Refining a minibinder against a cysteine dioxygenase

The starting design was a 90-residue helical minibinder that laid its second helix and the flanking loops across an arginine-rich face of cysteine dioxygenase type I from Desulfococcus. All structures and effects on binding described here were computed, not measured.

Target sequence, possibly a single domain: MAYSERSLHDRLMVYCRRWSEEIDGLTEEVTRIAYFQTALPRLLLDRPLVRTLLEEIRAGRPYPDTRKAGFFENEILLYLDARGRYSLRVYFHGGGEYTVIHDHNGWGVSGVPSGSLGVVRYRLVESDIQARDDGRGGRPEYARIEMIDHRIHSAGEVTVTRPLASGIHQTGNPGSDPNMMITVYGRPVRRLYIQEYDPATRQIYRRYPPRILKRRLAAEVLNALR

Starting binder: MISKAELKRLLAEFLAKKLPEMAGEDLEDDIIAPEVLRLILDPDYFEFSDEEYREETAEDAKAFAEFMAKHGVPGEAAADLEYYRKVLES

Here is the predicted structure of the unmutated complex.
């Protein structure tokens, strides 16, 4: 088989295998985050790889996201490190589109290969149960949050997200053309949901992966058929 | 077989004592409760092959089974997801 006919998977695997090898010697989460802050831009700037990736997604080619896609339906899982230390994911945003305000179960390093990435960060000011960075604590249903800033990142630049209350944010697309955000996420804490924050009502909602949500909806429909 | 209400109560107690990072899980939800049990008892839940994660999960699963056995669940059923699935569906 000619080299050119092996396409994207071989090239993507070269990045991901190298990343997995390089982080073997990095035991601290902060050093892994720092590594990906330098490593991810190389993939973002690899125009032929990015183009081939988009062509495969357009063609409906299946990626290994068939079981545990993340928490958002605009997400595709591209790669999961065999030892679970990181995953590589992509997210699509339409022009002007931002996510709901939410937290994360792990650290993330994110950027766009084209256009720009908007990130709005928030701090937790008040909650009915004190939030903790280690994922321990009660089950808050109420929170007041305040915007810290709204930053715009150019193509090839990256931003870092911290887990849990230190990572309350929105990501999106300040431009008019769709973008694709590429993210390296760390190993999740043991929590089945992420929290969504509604600043108008000060309510906190749990967002579950689509797989779990669909099962919950099916159960509700079954109850209605009675 | 223990009651569904007793299972949920014991699960909440176990999480609070042994896995406090999961104390916020919605155990009253009939879809969430079995997912929590899978997260405790199934070392492959996250599709990882990380031996450290598997060992930690196996230790937690053993602790859970011992806890449930002390509360009247037969030993061979205490680590069995099918047993708990049936209880939650009762």
């Amino acid at each position: 088989m000619a080299y050119s006919e092996r396409s994207l998977h071989d090239r993507l695997m070269v990045y991901c295998r190298r990343w997995s090898e390089e982080i073997d010697g990095l035991t601290e989460e902060v050093t892994r985050i720092a590594y990906f802050q330098t490593a991810l831009p190389r993939l973002l700037l690899d125009r032929p790889l990015v183009r081939t990736l988009l062509e495969e997604i357009r063609a409906g080619r299946p990626y290994p996201d068939t079981r545990k896609a993340g928490f958002f339906e605009n997400e595709i899982l591209l790669y999961l490190d065999a030892r679970g230390r990181y995953s590589l994911r992509v997210y699509f945003h339409g022009g002007g589109e931002y996510t709901v305000i939410h937290d994360h179960n792990g650290w993330g390093v994110s950027g766009v290969p084209s256009g720009s990435l908007g990130v709005v960060r928030y701090r937790l000011v008040e909650s009915d149960i004190q939030a903790r960075d280690d994922g321990r604590g009660g089950r808050p249903e109420y929170a007041r949050i305040e915007m810290i800033d709204h930053r715009i990142h150019s193509a090839g630049e990256v931003t870092v997200t911290r887990p849990l209350a230190s990572g309350i944010h929105q990501t999106g697309n300040p431009g008019s053309d769709p973008n694709m955000m590429i993210t390296v996420y760390g190993r999740p804490v043991r929590r089945l949901y992420i929290q969504e924050y509604d600043p108008a009502t000060r309510q906190i909602y749990r967002r579950y992966p689509p797989r779990i949500l669909k099962r919950r909806l099916a159960a509700e429909v079954l109850n209605a058929l009675r | 077989m223990i009651s569904k209400a007793e299972l949920k109560r014991l699960l909440a107690e176990f999480l609070a004592k042994k896995l406090p990072e999961m104390a916020g899980e919605d155990l009253e939800d009939d879809i969430i409760a079995p997912e929590v049990l899978r997260l405790i008892l199934d070392p492959d839940y996250f599709e990882f092959s990380d031996e450290e994660y598997r060992e930690e999960t196996a230790e937690d699963a053993k602790a859970f089974a011992e806890f449930m056995a002390k509360h009247g669940v037969p030993g061979e059923a205490a680590a069995d997801l099918e047993y708990y699935r049936k209880v939650l569906e009762s």

The binder met the target's arginines with acidic side chains, pairing D26 with R139, D29 with R216, E35 with R211 and R215, D50 with R187, and D60 with R190. Between these salt bridges, binder I31 and I32 rested on the target helix around R216, L39 and Y45 covered target L192, and F46 and F48 lay against target P188. Each round made substitutions in the binder and was compared with the working design, the best found up to that point.

Round 1 combined E21->M, M22->A and F46->Y, and ranked about level with the starting design, which was kept. M21 reached target L164 and V189, but A22 gave up most of methionine's contact with target R190, and Y46 sat on P188 as phenylalanine had. Gains and losses may have cancelled.

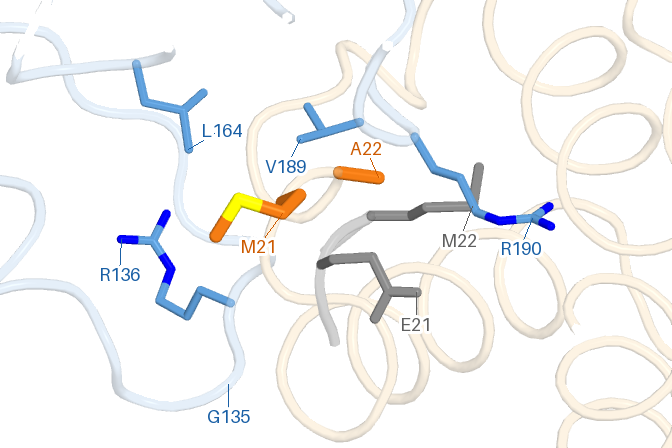
E21->M and M22->A near target L164, V189 and R190, with old side chains in gray, new ones in orange and target residues in blue. These views use one predicted model apiece and draw its polar contacts as dashes; the description keeps to bonds found in a majority of the models.

In round 2, F48->L scored far below the working design. The phenylalanine had nestled against target L80, G84 and P188, whereas the leucine variant could not be placed reliably. Leucine is also hydrophobic, so the site probably needed the reach or flat face of the ring.

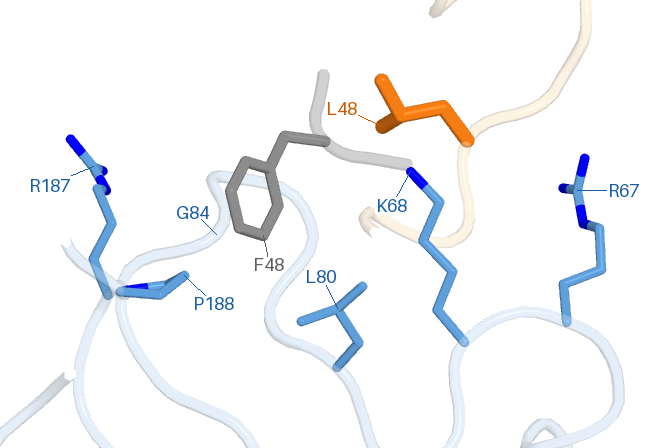
F48->L, overlaid on the earlier pose, with target L80, G84 and P188.

Round 3 tried A23->D, which ranked far worse. The alanine had only grazed target G137, and the variant had no dependable binding mode. So light a contact does not explain the loss, though the binder loop may have had trouble accommodating a charge.

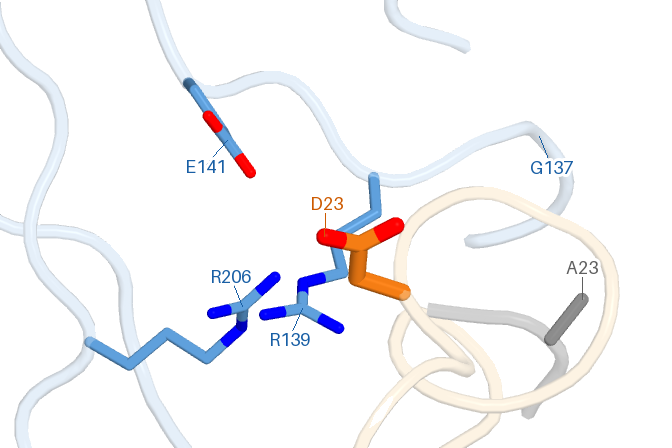
A23->D, overlaid on the earlier pose, near target G137, R139 and E141.

G24->P, in round 4, was predicted to impair binding severely. The glycine had brushed target G138, R139, Y193 and R206; with proline, the placement became uncertain. Glycine fits tight spaces and allows backbone angles that proline cannot adopt, and either property could have mattered.

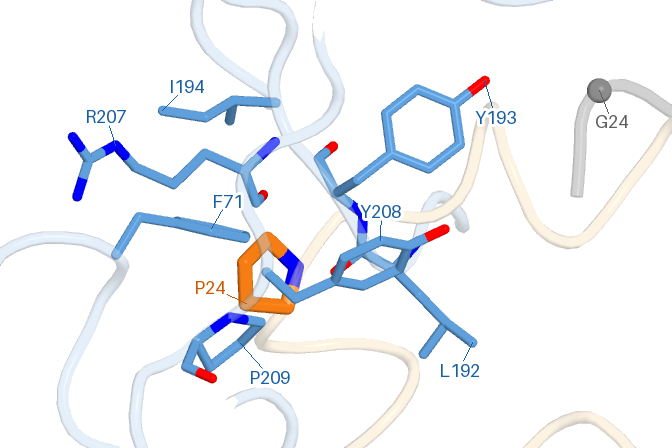
G24->P, overlaid on the earlier pose, beside target L192, Y193 and Y208.

With R38->F, round 5 ranked worse. Binder R38 had stood close to the like charge of target R215, but removing that apparent repulsion left the complex without a convincing pose. The contacts offer no clear reason why.

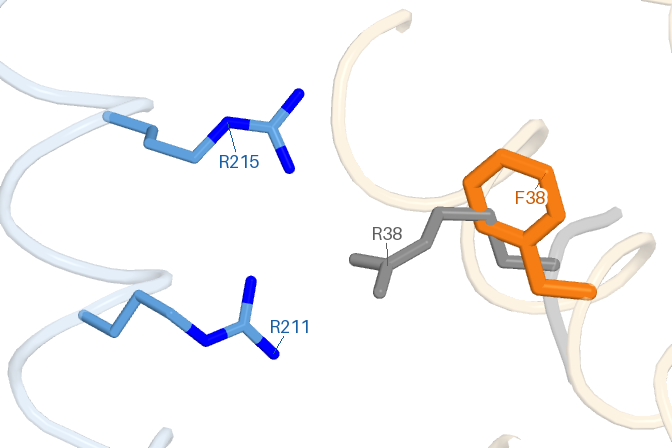
R38->F with target R211 and R215.

Round 6 tested G24->Q and scored far below the working design. Glycine's light contacts near target Y193 again gave way to an unresolved placement. Since flexible glutamine fared as poorly as rigid proline, the position seemed to need glycine's small size or backbone freedom.

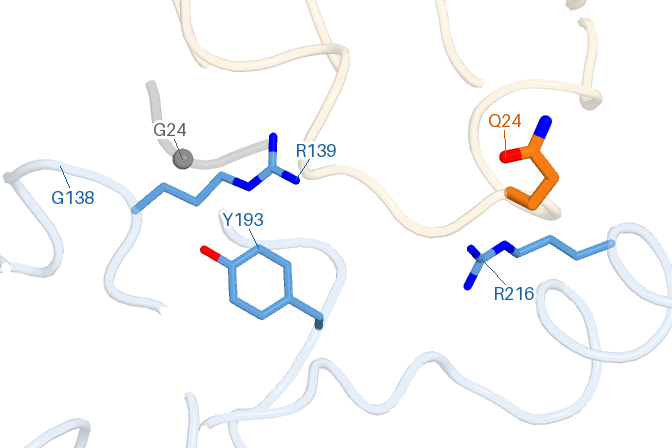
G24->Q, overlaid on the earlier pose, among target G138, R139 and Y193.

The substitution in round 7, F46->P, ranked far worse. It removed the ring lying on target P188, and no trustworthy pose emerged. Aromatic rings stack well against proline, so that loss was a plausible cause, perhaps along with a change in the binder loop's shape.

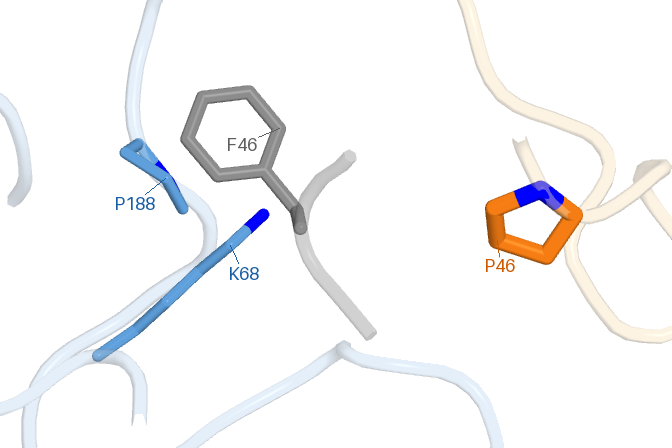
F46->P, overlaid on the earlier pose, with target K68 and P188.

Round 8 introduced D26->W, with essentially no predicted change in binding, and it was not kept. The salt bridge to target R139 disappeared. In exchange, tryptophan lay against target G137, G138 and R216, and its backbone hydrogen-bonded to Y208, apparently an even trade.

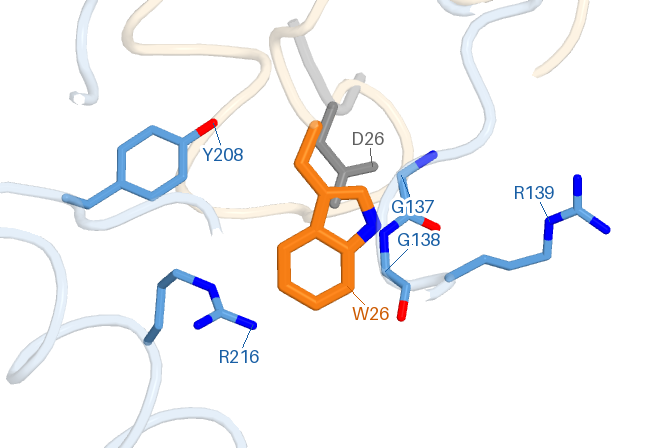
D26->W among target G137, G138, R139, Y208 and R216.

In round 9, Y45->E was predicted to impair binding greatly. Tyrosine had covered target L192 and hydrogen-bonded to R211, while the glutamate variant found no reliable placement. An acid might seem suited to a neighboring arginine, but it probably could not replace the ring's nonpolar contact.

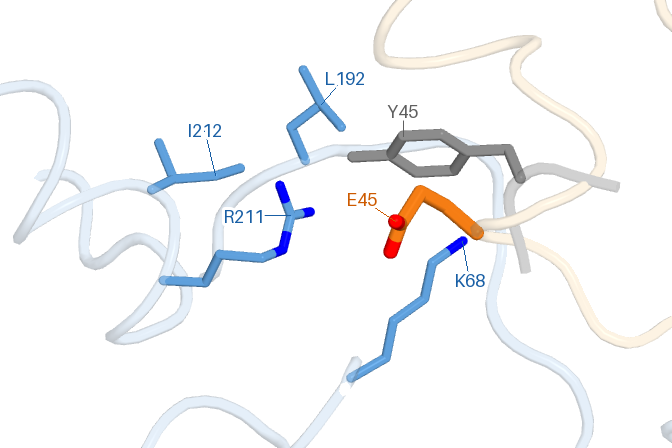
Y45->E, overlaid on the earlier pose, near target L192, R211 and I212.

Round 10 brought together G24->Y, E25->F and I32->E, and ranked far worse, with the pose left in doubt. Binder E25 had hydrogen-bonded to the backbone of target L192, which a phenylalanine side chain cannot do, and I32 had rested on target Y208 and R216. Losing G24 had already been costly alone, so the other substitutions could not be judged separately.

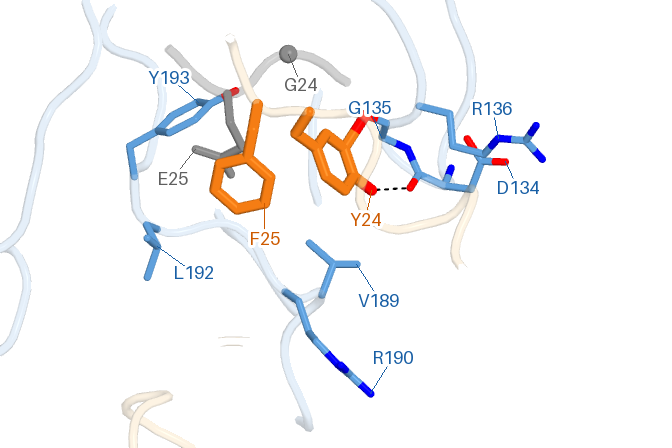
G24->Y and E25->F near target R190, L192 and Y193.

F46->D scored far below the working design in round 11. The contact with target P188 was replaced by no arrangement that could be trusted. Taken with the results for proline and tyrosine, this suggested a need for an aromatic ring, even beside positively charged target K68.

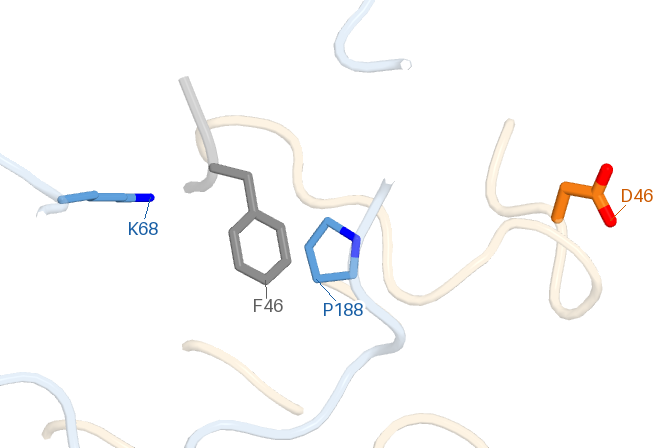
F46->D, overlaid on the earlier pose, with target K68 and P188.

Round 12 combined L15->I, M22->A and T57->I, ranked better, and became the working design. Position 15 had no lasting target contact before or after, and A22 again mostly let go of target R190. I57, however, pressed against R190, which threonine had only skimmed. Arginine's long hydrocarbon stem can suit a nonpolar partner, making this a plausible source of the gain, though no variant isolated it. Elsewhere, binder A12, E21 and I32 picked up contacts with target R136, V189 and L192, respectively.

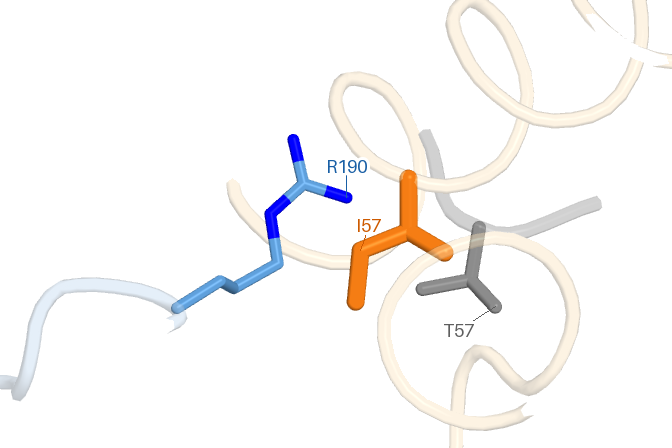
T57->I beside target R190.

Round 13, E28->D, scored on a par with the new working design and was set aside. Neither acid made steady contact with the target. Some contacts shifted elsewhere, without a net effect on the ranking.

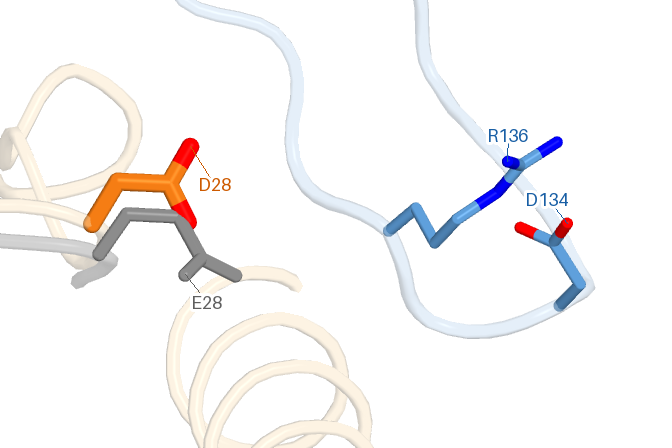
E28->D with target D134 and R136.

Y45->D, F46->V and F48->W together ranked worse in round 14. D45 lost tyrosine's hold on target L192, and V46 no longer reached P188 or R190, although W48 still lay against G84, R187 and P188. The salt bridge to target R83 passed from binder D50 to E52. Losing the rings at 45 and 46 was a likely cause, but tryptophan's own effect remained unknown.

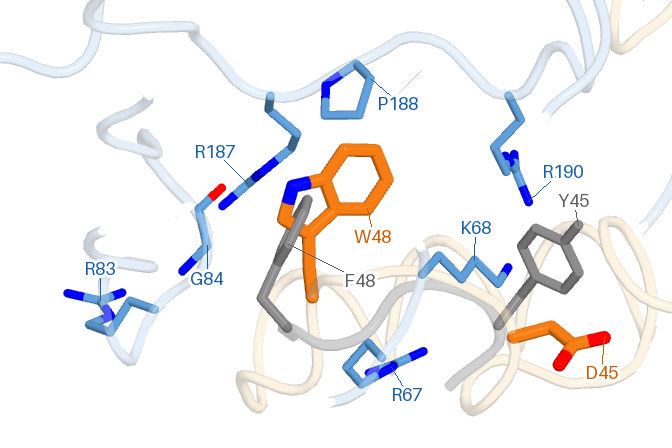
F48->W and Y45->D near target K68, G84, R187 and P188.

In round 15, S49->E was predicted to improve binding and was carried forward. Serine had been only loosely touching target A82 and R83 in the working design. E49 settled against A82 and restored a backbone-to-backbone hydrogen bond seen in the starting design. It formed no salt bridge, so better seating of the loop may have been the benefit. Binder G24 and E25 also gained hydrogen bonds to target Y193 and Y208, while a few contacts with R190 and L192 lapsed.

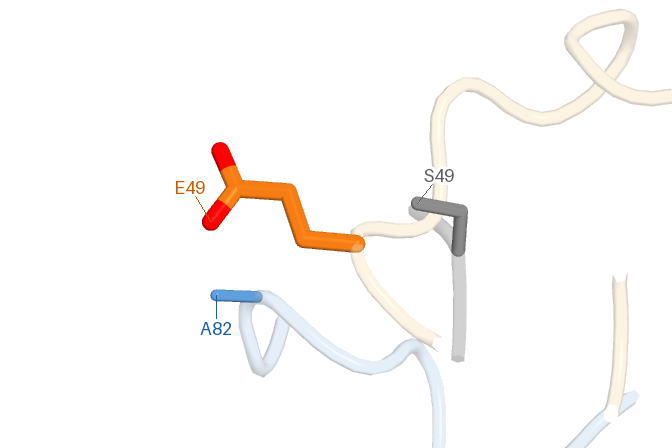
S49->E beside target A82.

Round 16 tested F46->Y alone; it scored above the working design and was adopted. Tyrosine kept the ring against target K68 and P188, although the backbone hydrogen bond to K68 was no longer seen, nor was binder A22's contact with target R191. Its hydroxyl may suit these polar surroundings, but no new contact explained the gain. In round 1, the same substitution had brought no net benefit alongside others and on a different background.

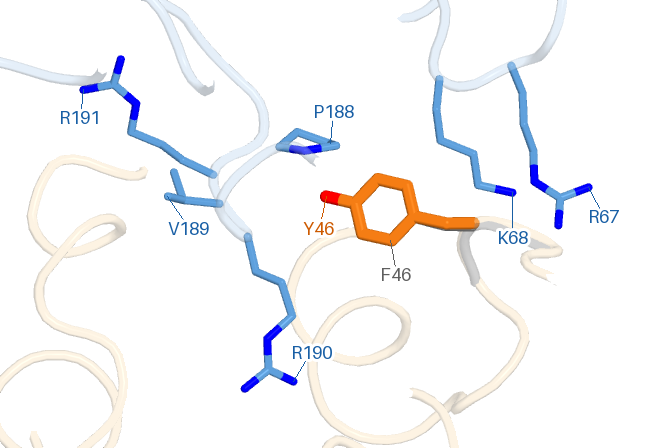
F46->Y with target K68, P188 and R190.

The best design overall carried L15->I, M22->A, F46->Y, S49->E and T57->I. It ranked far better than the start, and its interface was predicted with confidence.

Final binder: MISKAELKRLLAEFIAKKLPEAAGEDLEDDIIAPEVLRLILDPDYYEFEDEEYREEIAEDAKAFAEFMAKHGVPGEAAADLEYYRKVLES

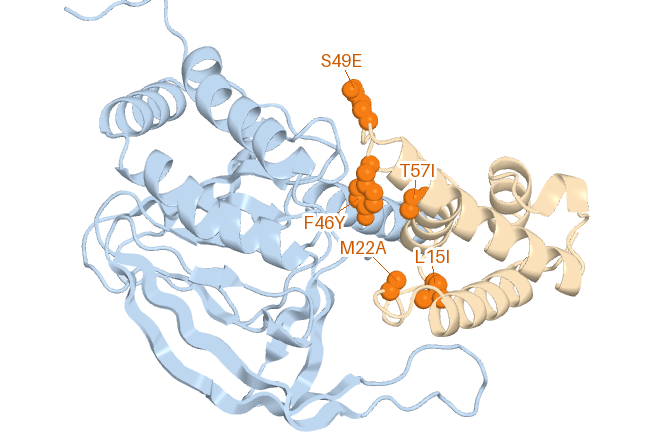
The final complex, with the target in pale blue, the binder in pale orange and side chains that differ from the start as orange spheres.

For this target, the predictions favored acidic partners for its arginines, interspersed with nonpolar contacts. In the final model, binder D26 and D29 paired with target R216, E35 with R211 and R215, D50 with R187, and D60 with R190, while E25 hydrogen-bonded to the L192 backbone and Y208. Binder I31 and I32 lay along target R216, and L39 and I57 against R190, though most of these positions were never varied alone. The clearest preferences were for aromatic rings in one binder loop: Y45 on target L192, Y46 on K68 and P188, and F48 on G84 and R187, with glutamate preferred to serine next door at 49. The predictions argued against shrinking those rings or trading them for acids, replacing G24, putting aspartate at 23, or putting phenylalanine at 38. Even on so positive a surface, added negative charge was not favored where it displaced a well-placed ring.